# Nanobody substitutions against a LuxR-type helix-turn-helix protein

The target is an HTH luxR-type domain-containing protein from Dyadobacter.

Target sequence: MSENSLLTFLDNNNSWQDLAQLLRLTKREWEVVVLLSRGLGTSDIATIICVEPKSVDNYRCKIAGKLKLKGRNKLFFYCLYNRDMLEQIYRQLLSI

Starting nanobody, numbered sequentially along the chain: EVQLVESGGGLVQAGGSLRLSCVASGIDVSKAVMAWYRQPPGNERDWVATILGLLTFYADSVKGRFTVSRDNAKNTLYLQMNSLEPEDTATYYCWDIQRNIWGQGTLVTVSS

This is the structural model for those sequences.
């Protein structure tokens, strides 16, 4: 129930205003975003990028602040909802 | 030093077209993440379009009417604006997103 409400909230009249902030995320922040978009949580992400879970929490907090997605699980559902777009952007960022 | 210089603005009647140019120096436009923004009189800057590699993104208000492109040989970013409406009246800026460098802007006025 609450996940459906969050997905509706994250559908997403504001995505245009935040595109510039997406494109200014650091390399490490993008790695976290892509893994979140694939449904991975903090502990799995920490294992994959070889850091402590607290470091992943810090990255998520910074990303949420930059994207104005503060609140319980807003960043996670934003990443899930926008997976295709985020992966396409990330692929192009790696190529330039 | 990175510099962006917009041109091509002017007065045009509704339904008309303009092409804006943003000539870059100090960067390679083909490897930059570039955007167009506009600032209507008395309002904040609004996002218009972004180009990143082969991807282009547009605000809903301009989708289908505006096209962003670049000419890598001239190191120039373009915004083709068709079917212009009075609501498109604004100063248009190009922006190197990653370096946070803006051009000076070029004024577009669309009369009814």
């Amino acid at each position: 129930m609450s996940e459906n409400s969050l997905l509706t909230f994250l559908d997403n009249n504001n995505s245009w205003q935040d595109l510039a902030q997406l494109l200014r995320l650091t390399k490490r922040e993008w790695e976290v975003v892509v893994l979140l978009s694939r449904g991975l949580g903090t502990s799995d992400i920490a294992t994959i990028i070889c850091v402590e879970p607290k470091s992943v929490d810090n990255y998520r907090c910074k990303i949420a602040g930059k994207l104005k997605l503060k609140g319980r699980n807003k960043l996670f559902f934003y990443c899930l909802y926008n997976r295709d777009m985020l992966e396409q952007i990330y692929r192009q960022l790696l190529s330039i | 030093e990175v510099q962006l210089v917009e041109s091509g603005g002017g007065l045009v009647q509704a339904g008309g077209s303009l092409r804006l140019s943003c000539v870059a120096s100090g960067i390679d436009v083909s490897k930059a993440v570039m955007a167009w923004y506009r600032q209507p009189p008395g309002n904040e800057r609004d996002w218009v379009a972004t180009i990143l590699g082969l991807l282009t993104f547009y605000a809903d208000s301009v989708k289908g009417r505006f096209t962003v492109s670049r000419d890598n040989a001239k190191n120039t970013l373009y915004l083709q604006m068709n079917s212009l409406e009075p609501e498109d009246t604004a100063t248009y800026y190009c922006w190197d997103i990653q370096r946070n460098i803006w051009g000076q802007g070029t004024l577009v006025t669309v009369s009814s």

All structures and changes in binding described here came from calculation, not experiment.

## The CDR loops against target L23 and Q92

The first variant, V33N, replaced a valine in the binder's CDR1 that rested against target L23. It was predicted to bind more weakly than the starting design and was set aside. No reliable binding arrangement emerged. Asparagine probably suited this spot poorly because a leucine side chain offers its polar amide no hydrogen-bond partner.

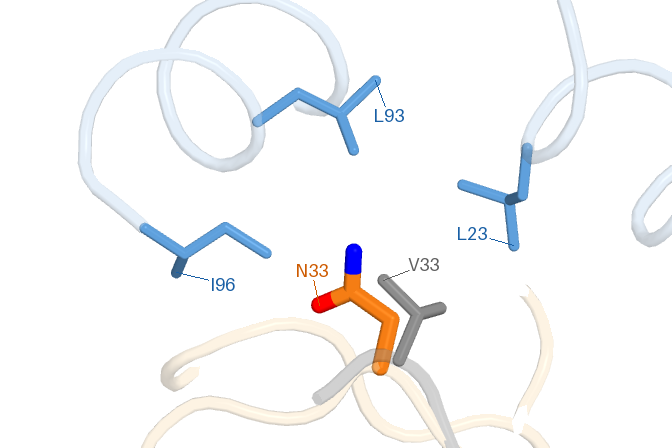
V33N superposed on the earlier pose near target L23, L93 and I96, with the old side chain gray, the new one orange and target residues blue. The close-ups each come from a single predicted structure, whose polar contacts are dashed; a bond that most other predictions lack is treated as absent in the text.

L54Y changed a CDR2 leucine that contacted target Q92 through a backbone hydrogen bond. The calculation favored this variant, which became the best design so far. Y54 kept the hydrogen bond and also lay against Q92. A broad, flat ring can cover part of a glutamine side chain, and this added contact probably explained the gain.

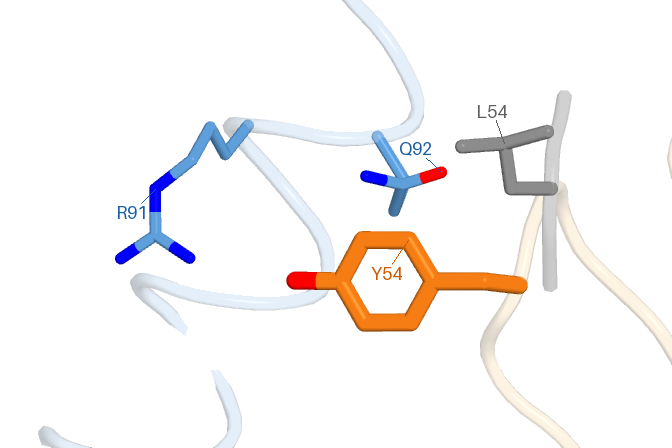
L54Y beside target R91 and Q92.

In CDR3, I97P replaced an isoleucine that touched target A20, L23 and R24 and made a backbone hydrogen bond with R24. The variant came out behind in the prediction and was dropped. P97 lost those contacts and met target W16 instead, while binder W47 gained contact with target S15. Proline restricts the backbone and has no amide hydrogen to donate, so it may have prevented the loop from bonding to R24.

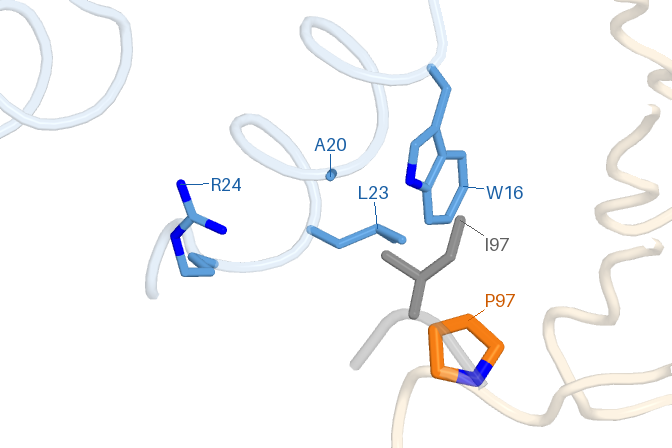
I97P with target W16, A20, L23 and R24.

## CDR2 and the target's hydrophobic surface

Y54F+F57Y removed a hydroxyl from one CDR2 ring and added one to another. Y54 had been the partner of target Q92, while F57 had lain against target M85 and I89. The pair was predicted to bind much more weakly, and neither substitution was kept. The complex could not be modelled with confidence. A hydroxyl at position 57 may have been costly among nonpolar side chains, but the two effects could not be separated.

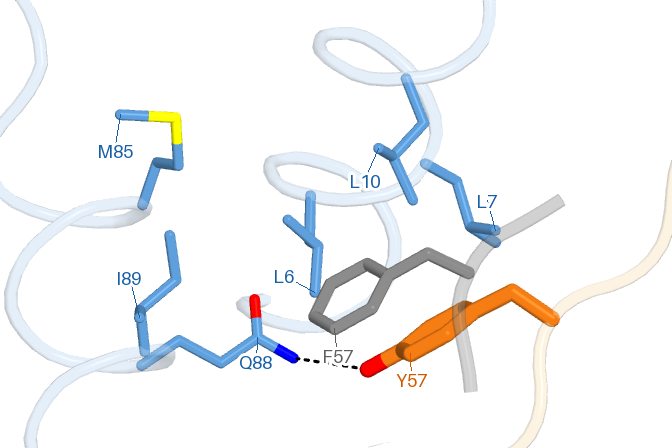
F57Y with target L6, L7, L10, M85, Q88 and I89.

T50S+L55F altered the CDR2 residues that touched target L19 (T50) and target Q88, I89 and Q92 (L55). The calculation strongly disfavored the combination, and it was discarded. Its placement on the target was uncertain. Serine lacks the threonine methyl group that could meet L19, and phenylalanine may have been too bulky for the leucine's place. Either could have caused the loss.

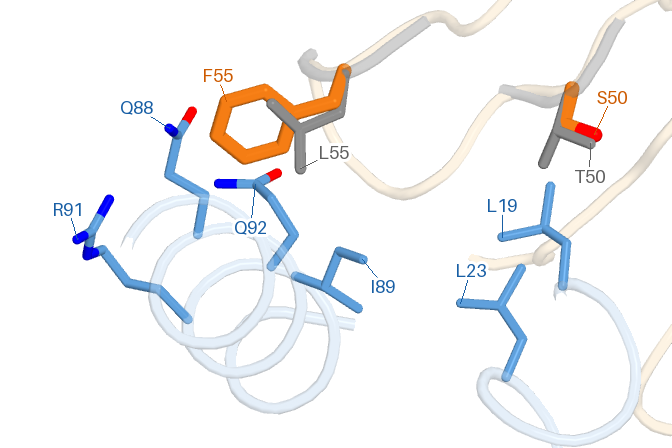
T50S+L55F superposed on the earlier pose near target L19, L23, Q88, I89 and Q92.

T50R+Y54L placed arginine where threonine had met target L19 and returned the tyrosine beside target Q92 to leucine. This variant was expected to be a far weaker binder and was not kept. It too lacked a dependable pose. Leucine at position 54 had already proved less favorable in the calculation, and a long, charged side chain next to L19 plausibly added to the cost.

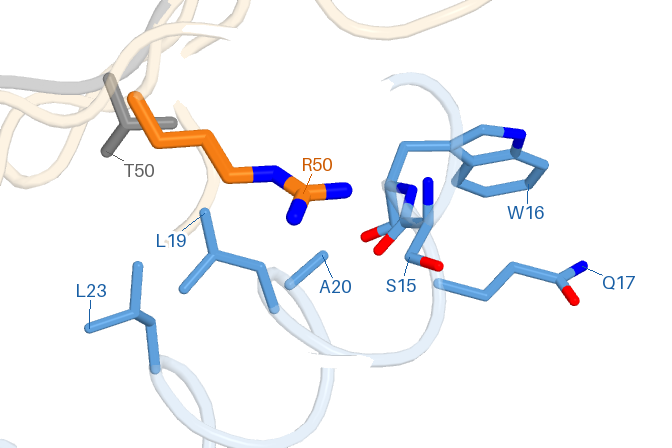
T50R superposed on the earlier pose near target W16, L19, A20 and L23.

K31G removed a CDR1 side chain that only grazed target I96. The modelled interface deteriorated sharply, so the lysine stayed. No convincing complex was obtained, a result that so faint a contact did not explain. Glycine allows many more backbone conformations than other residues and may have loosened the loop.

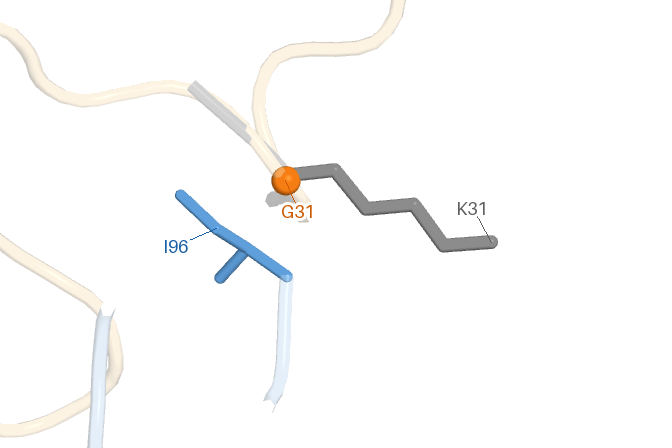
K31G superposed on the earlier pose near target I96.

F57L exchanged the CDR2 ring lying against target M85 and I89 for a smaller, branched side chain. The variant fell far behind in the prediction and was rejected. It had no well-defined position on the target. Because leucine is also nonpolar, this single substitution suggested that position 57 needed the size or flat shape of phenylalanine as well as its hydrophobicity.

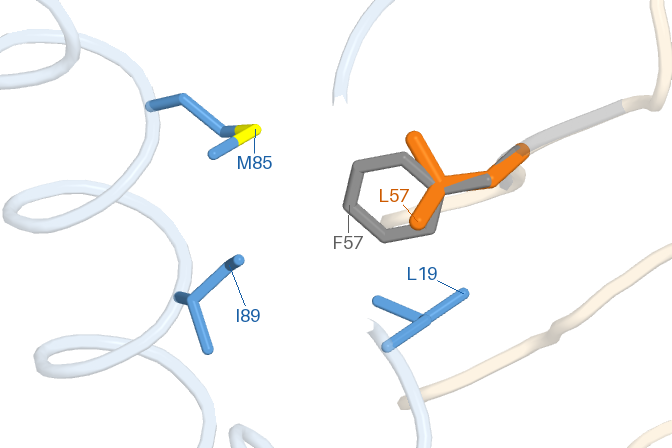
F57L superposed on the earlier pose near target L19, M85 and I89.

## CDR3 and its neighbors around target A20 and R24

D28T+Q98R combined a CDR1 position that had no consistent target contact with a CDR3 position that lightly touched target L23, R24, L93 and I96. The pair was predicted to bind more tightly and joined L54Y in the best design so far. T28 still made no lasting contact, R98 merely brushed L23, R24 and L93, and binder I97 lost its contact with target A20. These contacts did not account for the gain. Both substitutions made the binder's net charge more positive, but neither was tested alone.

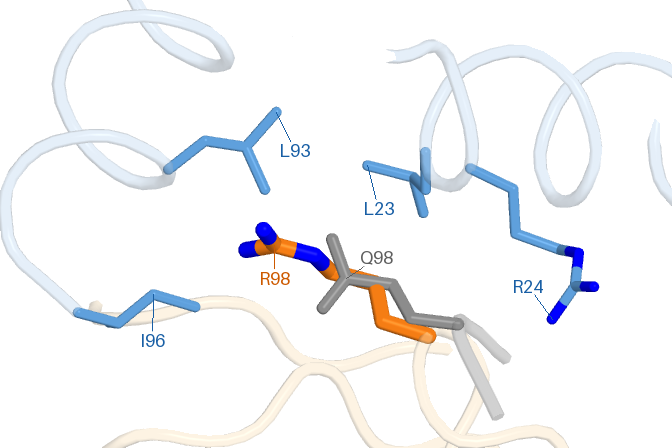
Q98R with target L23, R24, L93 and I96.

F57M replaced the CDR2 phenylalanine, which in this design lay against target L19 and I89. The calculation disfavored it by a wide margin, and F57 was retained. M57 made only a glancing contact with target L7. Binder L55 lost contact with target Q92, although binder I97 regained target A20. Like leucine, flexible methionine seemed unable to fill the space of a rigid ring.

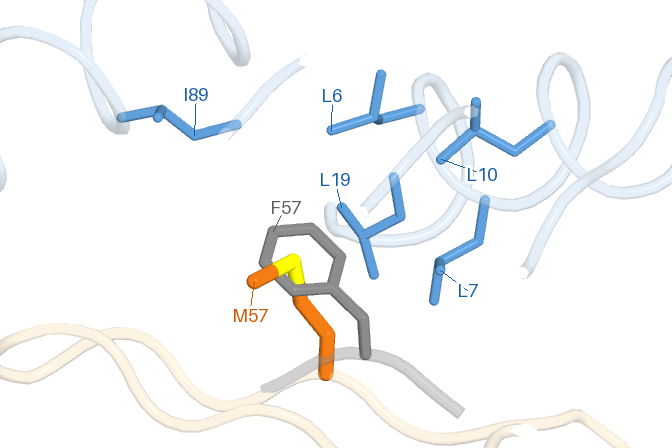
F57M with target L6, L7, L10, L19 and I89.

F57Y+W95F changed the same ring against target L19 and I89, together with the CDR3 tryptophan that touched target A20. This variant was expected to be a much weaker binder and was set aside. Y57 lay against target L6 instead, F95 had no persistent contact, and binder I97 no longer pressed against target R24. Both poorly scoring combinations that contained F57Y were consistent with an unwelcome hydroxyl, although the smaller ring at position 95 could also have mattered here.

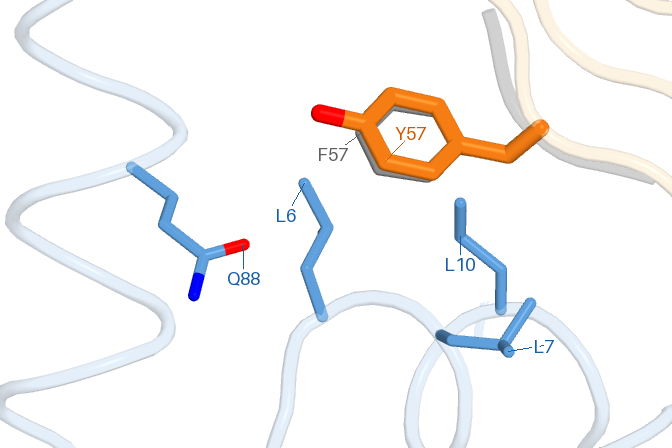
F57Y near target L6, L7, L10 and Q88, with the earlier binder superposed on the new pose.

K31A+W95M shortened the lysine at the edge of target I96 and replaced the tryptophan on target A20. Predicted binding was essentially unchanged, and the best design so far stood. A31 still grazed I96, and M95 lightly touched target R24. Binder N100 gained a hydrogen bond to R24, while binder I97 lost its packing there, so gains and losses may have balanced. Neither original side chain appeared indispensable, which supported the idea that the earlier glycine at position 31 had acted through the backbone.

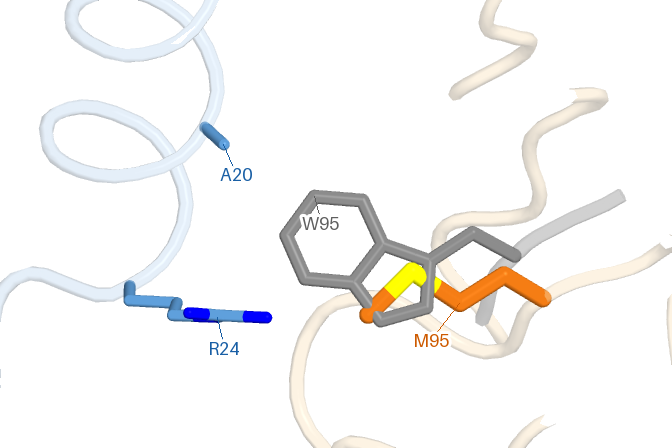
W95M with target A20 and R24.

I97T put a smaller, polar residue in place of the CDR3 isoleucine that touched target L23 and R24 and formed the backbone hydrogen bond with R24. The modelled interface improved, and the substitution was carried forward. T97 preserved both the hydrogen bond and the packing with R24, but no longer rested on L23. Binder Y37 also lost contact with target W16. Unlike proline, threonine keeps the backbone amide hydrogen and the branched shape of isoleucine, and its polarity may have suited the neighboring arginine. No new contact explained the gain, however.

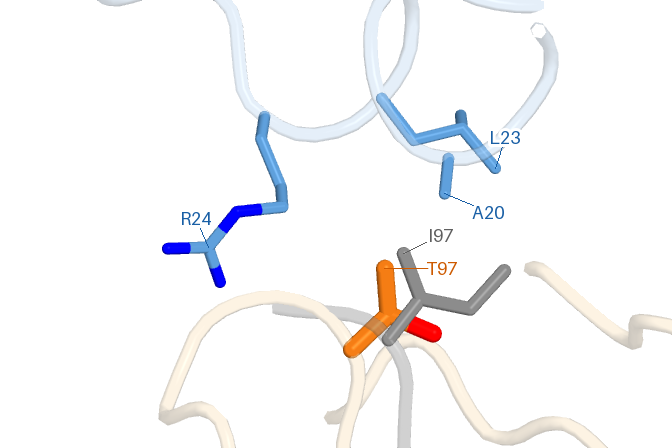
I97T with target A20, L23 and R24.

## The rim and center of the interface

S30D introduced a negative charge at a CDR1 position in marginal contact with target I96. The variant came out about level in the prediction and was not adopted. D30 remained just as peripheral, and binder Y37 recovered its contact with target W16. The carboxylate probably stayed exposed to water, where it would neither help nor hinder much.

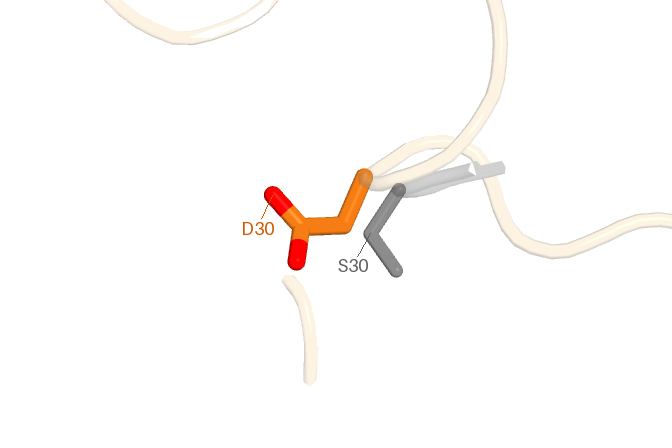
S30D, with no target residue close enough to be drawn.

L55A cut back the CDR2 leucine that fitted against target Q88, I89 and Q92. It was predicted to bind far more weakly and was discarded. The calculation found no trustworthy arrangement for the complex. Alanine's methyl group presumably could not span these residues along the target helix. Together with the earlier variant containing L55F, this suggested that leucine was close to the preferred size and shape.

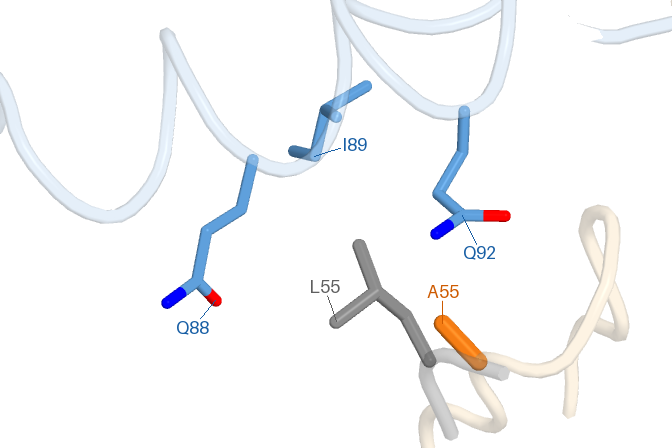
L55A superposed on the earlier pose near target Q88, I89 and Q92.

N100R replaced a CDR3 asparagine just within reach of target R24. The calculation strongly disfavored the variant, so N100 remained. R100 made no stable contact, and the binder shifted. Its W47, L52 and W95 lost contact with target L19, I89 and A20, respectively. Repulsion between the two arginines was a plausible cause, and the result showed that added positive charge was not favored everywhere.

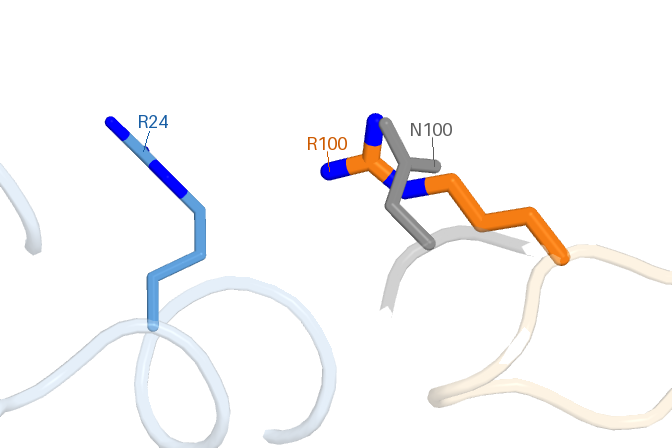
N100R beside target R24.

L52F+Y54F enlarged the CDR2 leucine that lay against target I89, Q92 and L93 and removed the hydroxyl from the tyrosine on target Q92. The pair came out far behind in the prediction and was not kept. F52 retained the leucine's partners and also reached target L23, while F54 kept its packing and hydrogen bond with Q92. The binder moved, however, and although its Y37 met target W16, CDR3 suffered. W95 left target A20, T97 stopped packing against target R24, and R98 lost a hydrogen bond to the backbone of target L23. The larger ring at position 52 may have levered the binder out of place, but Y54F was never tested alone and could have contributed.

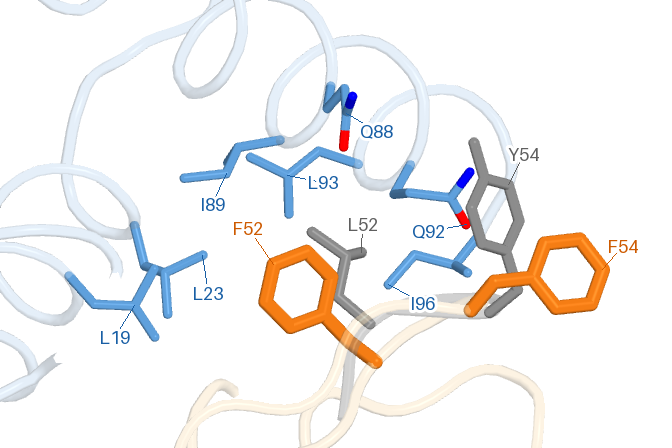
L52F+Y54F with target L19, L23, Q88, I89, Q92, L93 and I96.

## What the predictions favor at this site

The best design overall carried D28T+L54Y+I97T+Q98R. It was predicted to bind much more tightly than the starting nanobody, and its interface was modelled with moderate confidence.

Final sequence: EVQLVESGGGLVQAGGSLRLSCVASGITVSKAVMAWYRQPPGNERDWVATILGYLTFYADSVKGRFTVSRDNAKNTLYLQMNSLEPEDTATYYCWDTRRNIWGQGTLVTVSS

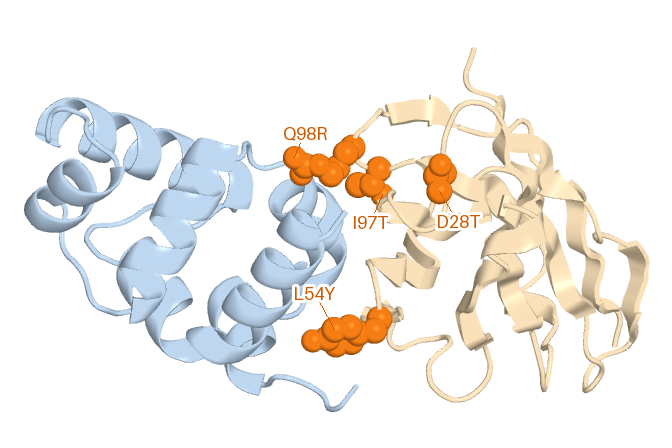
The final complex, with the target pale blue, the binder pale orange and the side chains that differ from the start shown as orange spheres.

The predictions favored close-fitting, largely nonpolar side chains over the target's helical surface. In the final model, binder F57 met target W16, L19, M85 and I89, and no replacement tried matched its plain aromatic ring. The binder's framework residue W47 covered target W16 and L19, while the small, branched T50 and V33 met target L19 and L23, respectively. Medium-sized leucines at binder positions 52 and 55 fitted the target helix bearing Q88, I89, Q92 and L93. At binder position 54, tyrosine was favored over leucine, adding ring contact to the backbone hydrogen bond with target Q92.

Around target R24, the calculation favored a more polar CDR3. Binder T97 packed against R24 and kept the backbone hydrogen bond. Binder R98 hydrogen-bonded to the backbone of target L23 and L25 in the final model, although its benefit was never separated from that of D28T. Binder W95 covered target A20, but methionine was tolerated there in combination with K31A, and position 30 accepted aspartate.

Single substitutions in the binder argued against asparagine at 33, glycine at 31, proline at 97, arginine at 100, alanine at 55, and leucine or methionine at 57. On the weaker evidence of paired substitutions, the predictions also discouraged serine or arginine at 50, phenylalanine at 52, 54 or 55, and a hydroxyl on the ring at 57.